User: The target is the RNA polymerase sigma factor CnrH from Agathobacter, and the binder is a 94-residue minibinder.

Target: MYTQEQILDMYFDRNQQAVSATSQMYGAKLTRFADTMVAHEDALECVNDTYIAAWNKIPPERPMRFLSWLYRVCRNIVCDRIDWNNASKRNFNMNCMLDELEECLADSNAKYEGELSDIGRCLSDFLNGLETEKRVLFVRRYWYGMTIDELADMSGRSKSSVKTTLFRIRAELKKYLDEEGVYL

Starting design: MNYTKEEVEEIAKEIKELAKKGTKESLLEAIELLELLGEIGEEADDKEIRKLAKKLFKKMKFLFFNAAIAFALRTGDDDAKDEIFRKNIFFFVP

Co-folded model of the target and the binder:
Amino acid sequence: MYTQEQILDMYFDRNQQAVSATSQMYGAKLTRFADTMVAHEDALECVNDTYIAAWNKIPPERPMRFLSWLYRVCRNIVCDRIDWNNASKRNFNMNCMLDELEECLADSNAKYEGELSDIGRCLSDFLNGLETEKRVLFVRRYWYGMTIDELADMSGRSKSSVKTTLFRIRAELKKYLDEEGVYL
Amino acid sequence: MNYTKEEVEEIAKEIKELAKKGTKESLLEAIELLELLGEIGEEADDKEIRKLAKKLFKKMKFLFFNAAIAFALRTGDDDAKDEIFRKNIFFFVP
């Protein structure tokens, strides 16, 4: 068993065992995440690419929470691998998000549910009605946390074009929420 | 790592209150607590505490996501939105 600080020290020492230690401690978790989004063979490749990225970025980066950092790197790699045309037709990524939302709404333990659930239901309905290109951009931006720069680079679009599209999606969502009587 | 059921439930309650407050600062603080809750779900010694933390993490990340979207609709500050959404952990699967 390794602590994250022991592993990060290995990366800083350029000790190649850092990669195997990362895989030993975090590989199953990263693979399980990637498996929710791509075929298993692609998931294994994305996780391996995550280790390569860690080797190349650490140093000088030293993440405070290494597993969260690995998830973020892996997310970007996986999102580049997704066939969004097929995924959109089957609502591949949206099904995962919607399934999680429906599980939360179905949970009988009301203590921790509640006041924001109307927004969540409306988001689910709104995203199902949103055209594919806009839905993909929204999910990448807000669910997967890609920055404007990352979205522009990934799509080959200008930052201004990405910002304009996201602005329009937000305006549509705000209108939808107003029509549903949900106030921010 | 040793947490009681009551402590895990209190962390979740605090995330909910910070999400409801909905300011930039409260949302950033909620992210820190979500990361802690996720770590408890992965690393707590007690299996039942890990299961509780995973269940609460799933619920709280959706509540946080809804609050973060509401924040994004209220503000034109793209840098604040980048800071919040870049740090998010919605994809963190315990």

How does this design sit?

Reply: Its third helix lays Phe62, Phe65, Ile69 and Leu73 along a largely hydrophobic target surface. Glutamates on its second helix pair with target Lys29 and Arg65, its fourth helix meets target Arg141 and Tyr142, and its tail reaches target Tyr71. Every structure and effect described here is computed rather than measured.

User: What happens to binding in the Lys59→Met/Leu73→Arg variant?

Reply: Predicted binding falls sharply. Binder Lys59 originally hydrogen-bonds to the target's Asn109 backbone, while Leu73 rests against target Arg170, Leu173 and Leu184. The variant cannot be placed reliably, but arginine plausibly suits that greasy, positively charged patch poorly.

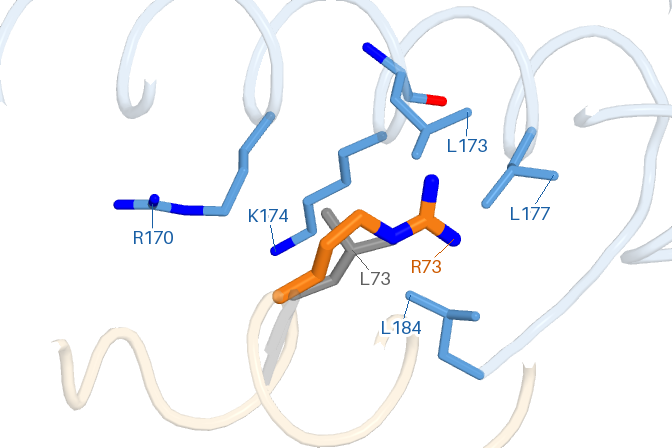
Leu73→Arg overlaid on the earlier pose, with the old side chain gray, the new one orange, and target residues including Arg170, Leu173 and Leu184 blue. Only one of the repeated predictions is pictured each time, with dashes for its possible hydrogen bonds; the text follows the consensus of the predictions, so the two can differ.

User: What's the binding outcome of Glu32→Ile/Phe62→Trp?

Reply: A predicted reduction. Ile32 gives up the salt bridge to target Arg65, while Trp62 keeps most of phenylalanine's neighbours, exchanging target Glu100 for Gly120. Either the lost charge or the added bulk could be responsible.

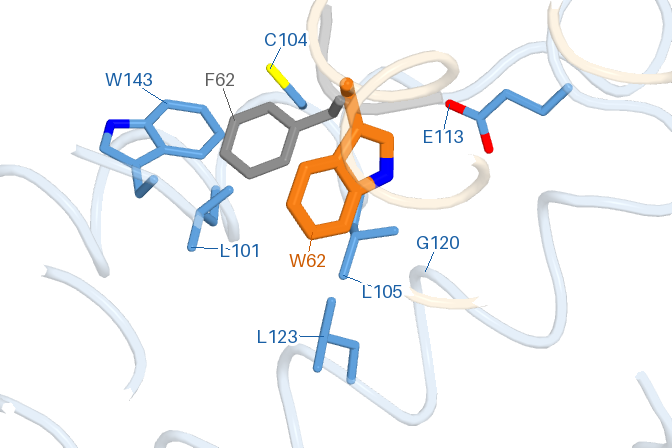
Phe62→Trp with target Leu101, Cys104, Gly120 and Trp143.

User: Is Lys81→Tyr/Ile89→Thr tolerated without loss of affinity?

Reply: Yes, and predicted affinity improves, making this the current lead. On the fourth helix, Lys81 sits near the like charge of target Arg170. Tyrosine instead lies against target Arg141 and Tyr142, hydrogen-bonding to the latter's backbone. Binder position 89 makes little contact either way, so tyrosine may matter more, though the pair does not prove it.

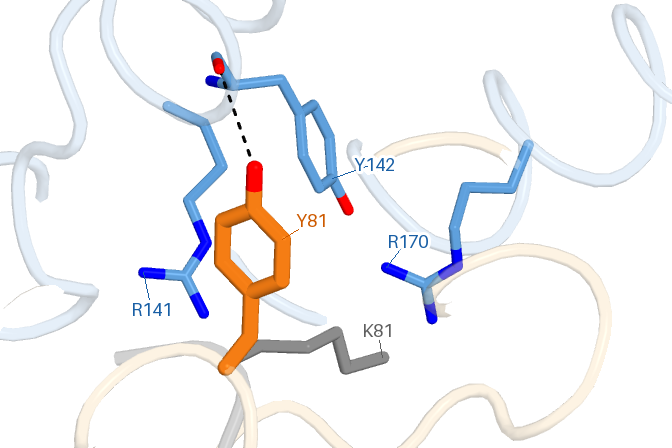
Lys81→Tyr with target Arg141, Tyr142 and Arg170.

User: Which binds more strongly, Leu73→Asn/Lys87→Arg or the current lead?

Reply: The lead, by a wide predicted margin. The mutations replace the leucine beside target Leu173 and Leu184 and a loop lysine touching target Arg72, and no dependable pose emerges. A polar residue at binder position 73 may again be the difficulty.

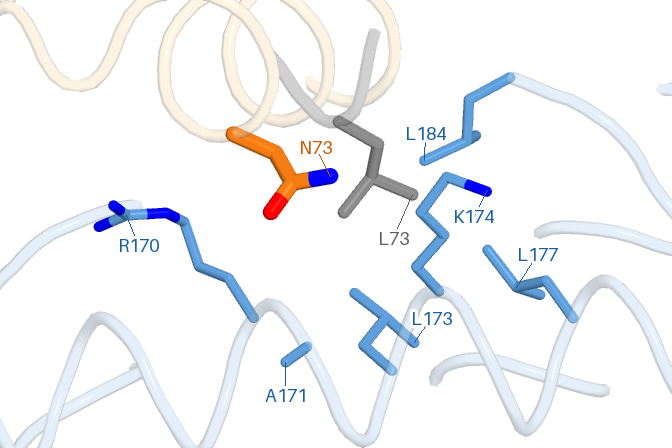
Leu73→Asn with target Arg170, Leu173 and Leu184.

User: Does Lys59→Ala/Lys87→Ala improve binding?

Reply: No, it is a predicted regression. The alanines lose Lys59's contact with target Asn109 and Lys87's with target Arg72, and two salt bridges elsewhere disappear. The long lysine side chains may provide useful packing, even beside a like charge.

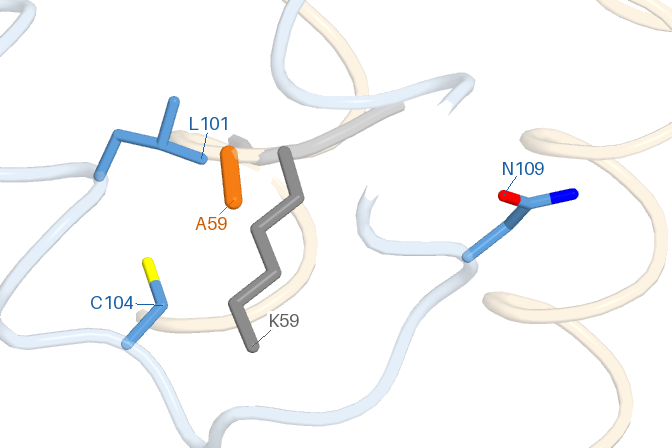
Lys59→Ala with target Leu101, Cys104 and Asn109.

User: What happens to binding with Tyr81→Glu/Asn88→Val?

Reply: It is expected to stay put, so the lead stands. Glu81 forms salt bridges with target Arg141 and Arg170 and hydrogen-bonds to Tyr142, while binder Val88 meets target Trp143. The pose shifts, however, and losing second-helix contacts with target Lys29 and Ser68 may offset those gains.

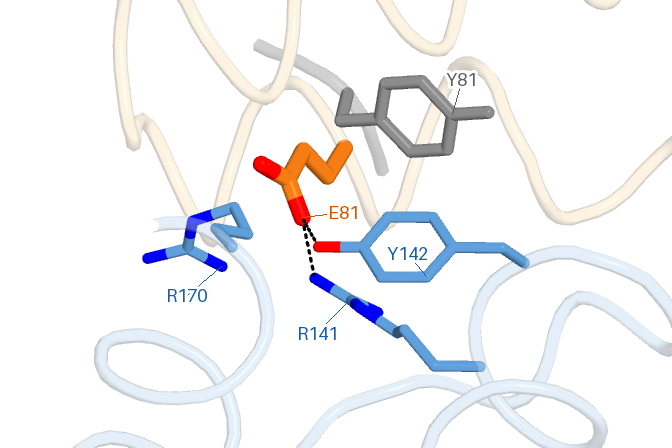
Tyr81→Glu with target Arg141, Tyr142 and Arg170.

User: What's the outcome of Lys61→Tyr/Phe85→Thr?

Reply: A large reduction in predicted binding. In the lead, Lys61 pairs with target Glu100 and touches Trp143, while binder Phe85 covers target Gly145. The variant has no trustworthy pose, so the lost charge and lost ring are both only suspects.

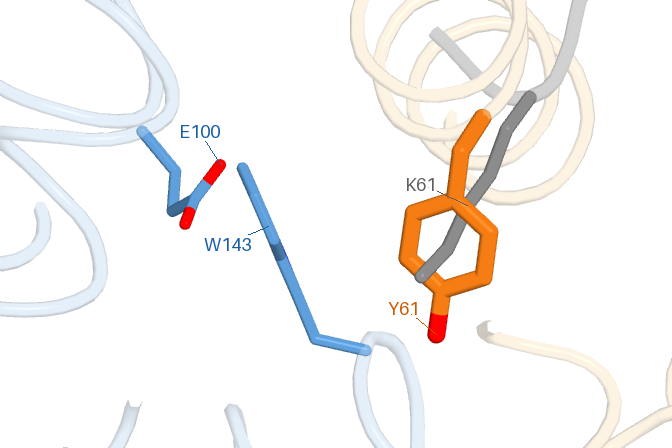
Lys61→Tyr with target Glu100 and Trp143.

User: Is Asp82→Leu/Phe85→Ile tolerated?

Reply: No, much of the predicted affinity is lost. Leucine cannot reproduce Asp82's salt bridge to target Arg141, and isoleucine replaces the ring over target Gly145. The variant's placement is uncertain, but both trials putting a beta-branched residue at binder position 85 fare badly.

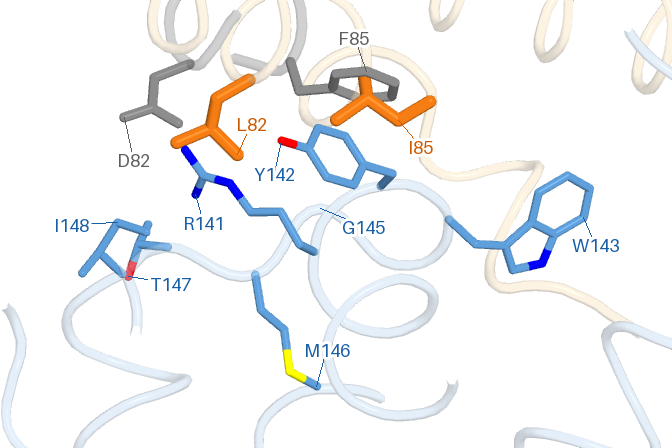
Asp82→Leu/Phe85→Ile with target Arg141, Gly145 and Thr147.

User: How does Glu42→Arg/Lys87→Leu rank against the current lead?

Reply: The lead is predicted to bind more strongly. Its Glu42 lies against target Lys29, whereas arginine only grazes target Tyr71, perhaps repelled by the lysine. Leu87 also loses the loop's hold on target Arg72.

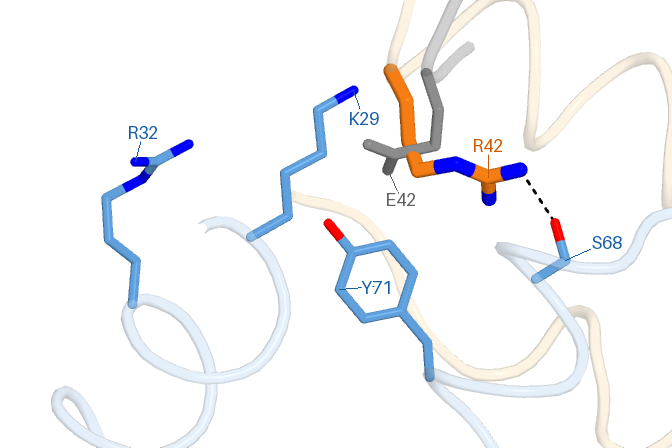
Glu42→Arg with target Lys29, Arg32 and Tyr71.

User: Is Lys61→Tyr/Phe65→Trp an improvement?

Reply: No, modelled binding is far weaker. Tyr61 loses the salt bridge to target Glu100. Binder Phe65 contacts target Leu101, Leu123, Tyr142 and Trp143, but tryptophan keeps only Trp143. The pose shifts, possibly because the larger ring does not fit.

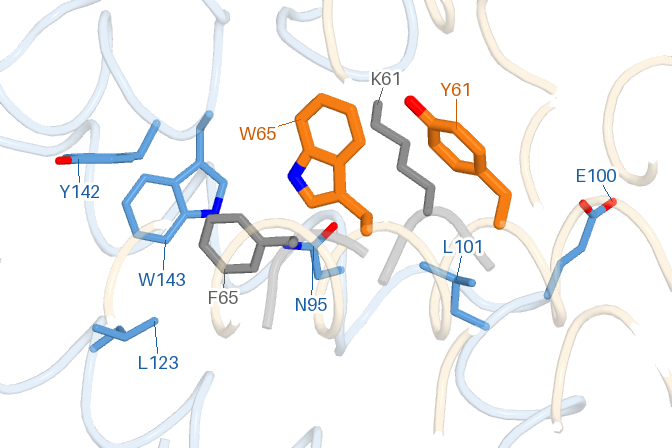
Lys61→Tyr/Phe65→Trp with target Glu100, Leu123, Tyr142 and Trp143.

User: What happens to binding with Ile69→Leu/Phe92→Leu?

Reply: It is predicted to rise, and this becomes the current lead. Leu69 retains target Leu123, Phe138 and Tyr142 and adds Leu173. In the tail, Phe92 only brushes the target, whereas leucine settles against target Arg75 and Tyr144. A better shape match at either site could explain the gain.

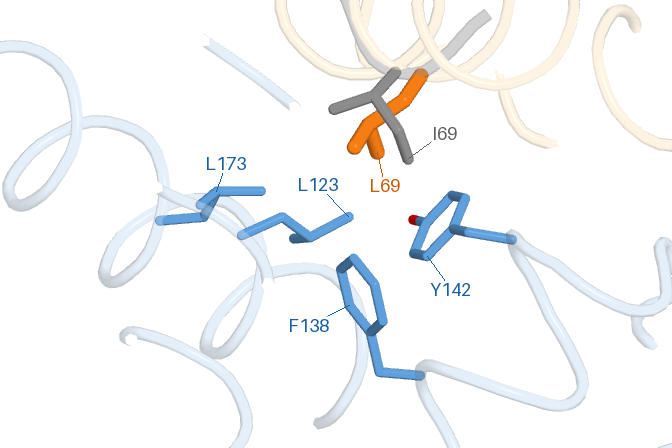
Ile69→Leu with target Leu123, Phe138, Tyr142 and Leu173.

User: What's the binding outcome of Phe62→Met/Phe65→Tyr?

Reply: A computed reduction. Met62 still touches target Leu101 and Cys104 but loses Tyr112. Binder Tyr65 hydrogen-bonds to the target's Trp143 backbone while leaving Leu123 and Tyr142. The contacts do not show which mutation costs more.

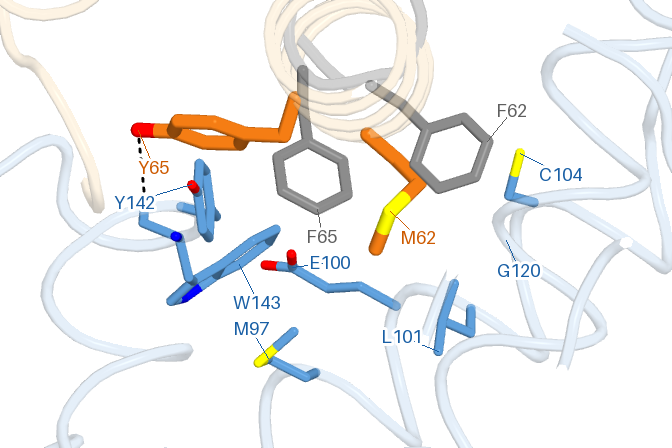
Phe62→Met/Phe65→Tyr with target Leu101, Cys104, Tyr142 and Trp143.

User: Does Lys16→Tyr/Tyr81→Phe preserve affinity?

Reply: No, predicted affinity drops. Unlike the lysine, Tyr16 reaches target Tyr112 and Leu116. Binder Phe81 keeps its packing but loses the hydrogen bond to the target's Tyr142 backbone. Since the Glu81 variant holds level, hydrogen bonding from this position may be valuable.

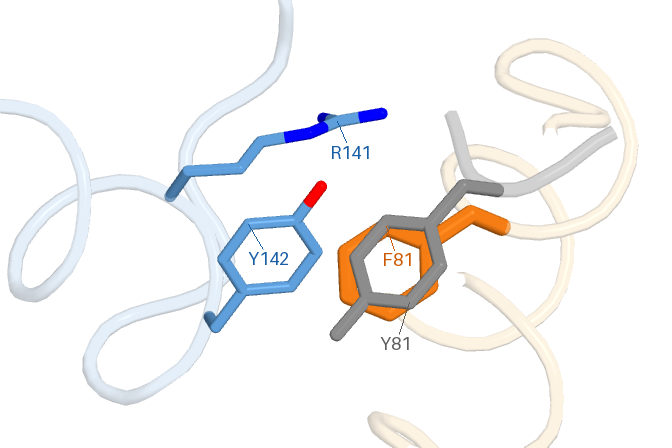
Tyr81→Phe with target Arg141 and Tyr142.

User: Which is stronger, Glu42→Tyr/Asp78→Arg or the current lead?

Reply: The lead is predicted to be far stronger. Its Glu42 pairs with target Lys29, and its Asp78 with target Arg141 and Arg170. The variant finds no convincing pose, plausibly because it removes both acids and puts a positive charge beside two arginines.

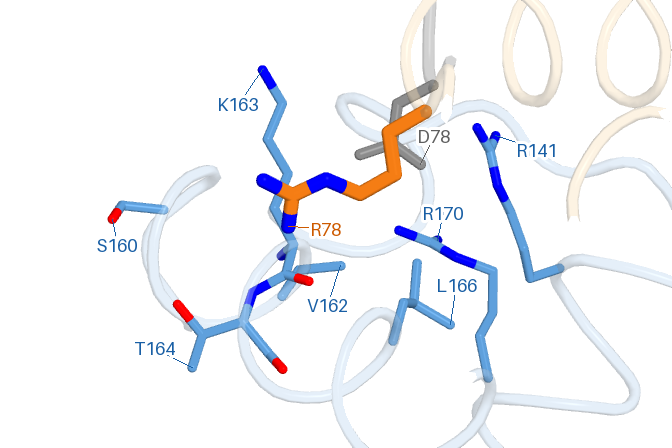
Asp78→Arg overlaid on the earlier pose, with target Arg141, Lys163 and Arg170.

User: Does Glu35→Asp/Phe65→Gln improve binding?

Reply: No, predicted binding is about the same, and the lead stays. Asp35 keeps the salt bridge to target Arg65 and adds a hydrogen bond to Ser68. Binder Gln65 trades target Leu123 and Tyr142 for a bond to the Trp143 backbone, suggesting that a ring here is dispensable.

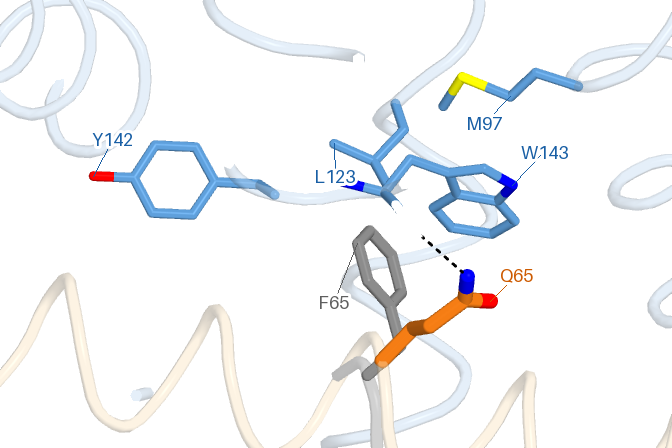
Phe65→Gln with target Leu123, Tyr142 and Trp143.

User: What happens to binding with Leu36→Val/Phe65→Ile?

Reply: It is expected to go up, making this the current lead. The local contacts do not explain why: Val36 loses a faint touch on target Arg65, and Ile65 keeps only target Trp143. Gains elsewhere may contribute, as binder Glu42, Thr89 and Phe90 engage target Arg32, Ser68 and Leu67, respectively.

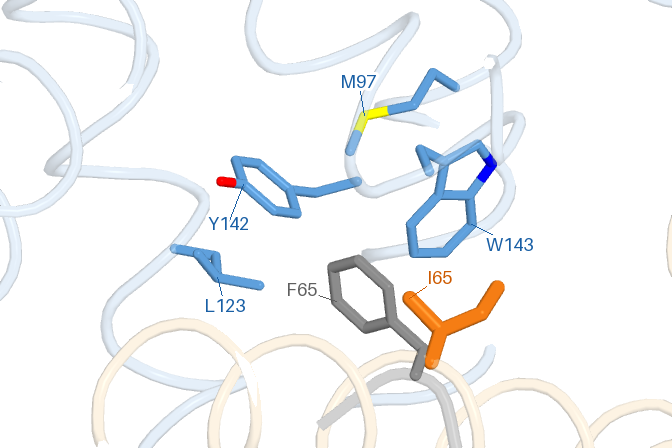
Phe65→Ile with target Leu123, Tyr142 and Trp143.

User: What's the outcome of Glu35→Gln/Leu63→Phe?

Reply: Weaker predicted binding. Gln35 swaps the salt bridge to target Arg65 for packing there and a hydrogen bond to Ser68. Binder Phe63 touches target Leu116 as leucine does, but binder Asn66 loses its bond to that residue's backbone, perhaps displaced by the added bulk.

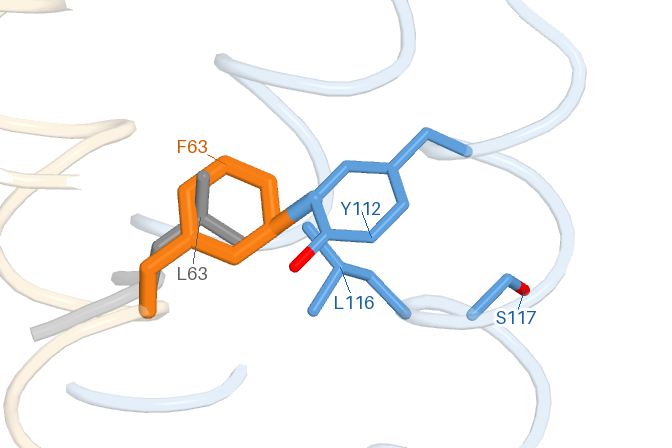
Leu63→Phe with target Tyr112, Leu116 and Ser117.

User: Is Met60→Glu/Phe91→Leu tolerated?

Reply: No, predicted affinity falls steeply. Phe91 rests on target Tyr144, which leucine only skims. Binder position 60 has no stable target contact either way, though its new charge could act indirectly. The binder's Glu32 salt bridge and Asn66 hydrogen bond also disappear.

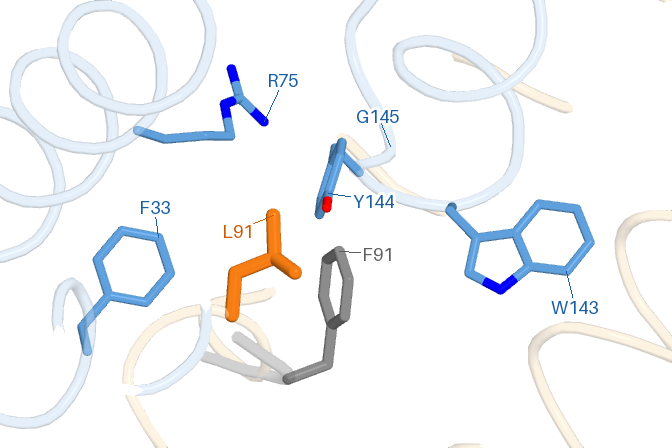
Phe91→Leu with target Phe33, Trp143 and Tyr144.

User: Which design is best overall?

Reply: The one carrying Lys81→Tyr/Ile89→Thr, Ile69→Leu/Phe92→Leu and Leu36→Val/Phe65→Ile. It is predicted to bind far better than the start, with a confidently modelled interface.

Final design: MNYTKEEVEEIAKEIKELAKKGTKESLLEAIELLEVLGEIGEEADDKEIRKLAKKLFKKMKFLFINAALAFALRTGDDDAYDEIFRKNTFFLVP

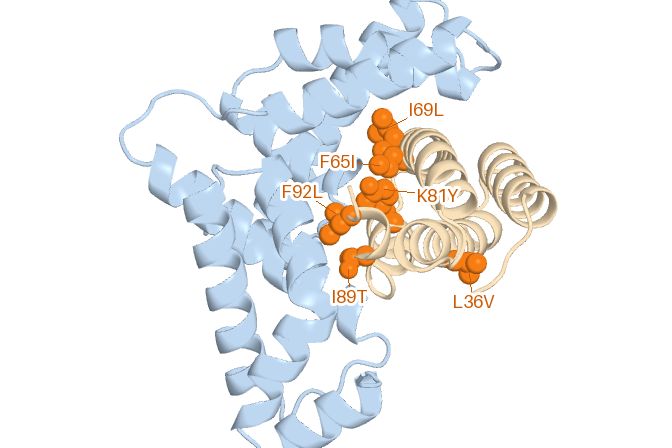
The final complex, with the target pale blue, the binder pale orange and side chains that differ from the start as orange spheres.

User: What does this target want from a binder?

Reply: The predictions favor well-fitted hydrophobic side chains on the binder's third helix: Phe62 and Ile65 at target Trp143, Leu63 at target Leu116, and Leu69 and Leu73 around target Leu173. They also favor acids facing the target's positive patches, with Glu32 and Glu35 at target Arg65, Glu42 and Glu43 near target Lys29, and Asp78 and Asp82 at target Arg141.

Binder position 81 appears to suit a side chain that both packs and hydrogen-bonds. Further along, the favored design keeps rings at 85 and 91, against target Gly145 and Tyr144, and has leucine at 92.

Because the mutations come in pairs, each preference is an inference. The predictions argue against polar residues at binder position 73, positive charge at 42 or 78, extra bulk at 62, 63 or 65, and tyrosine in place of Lys61.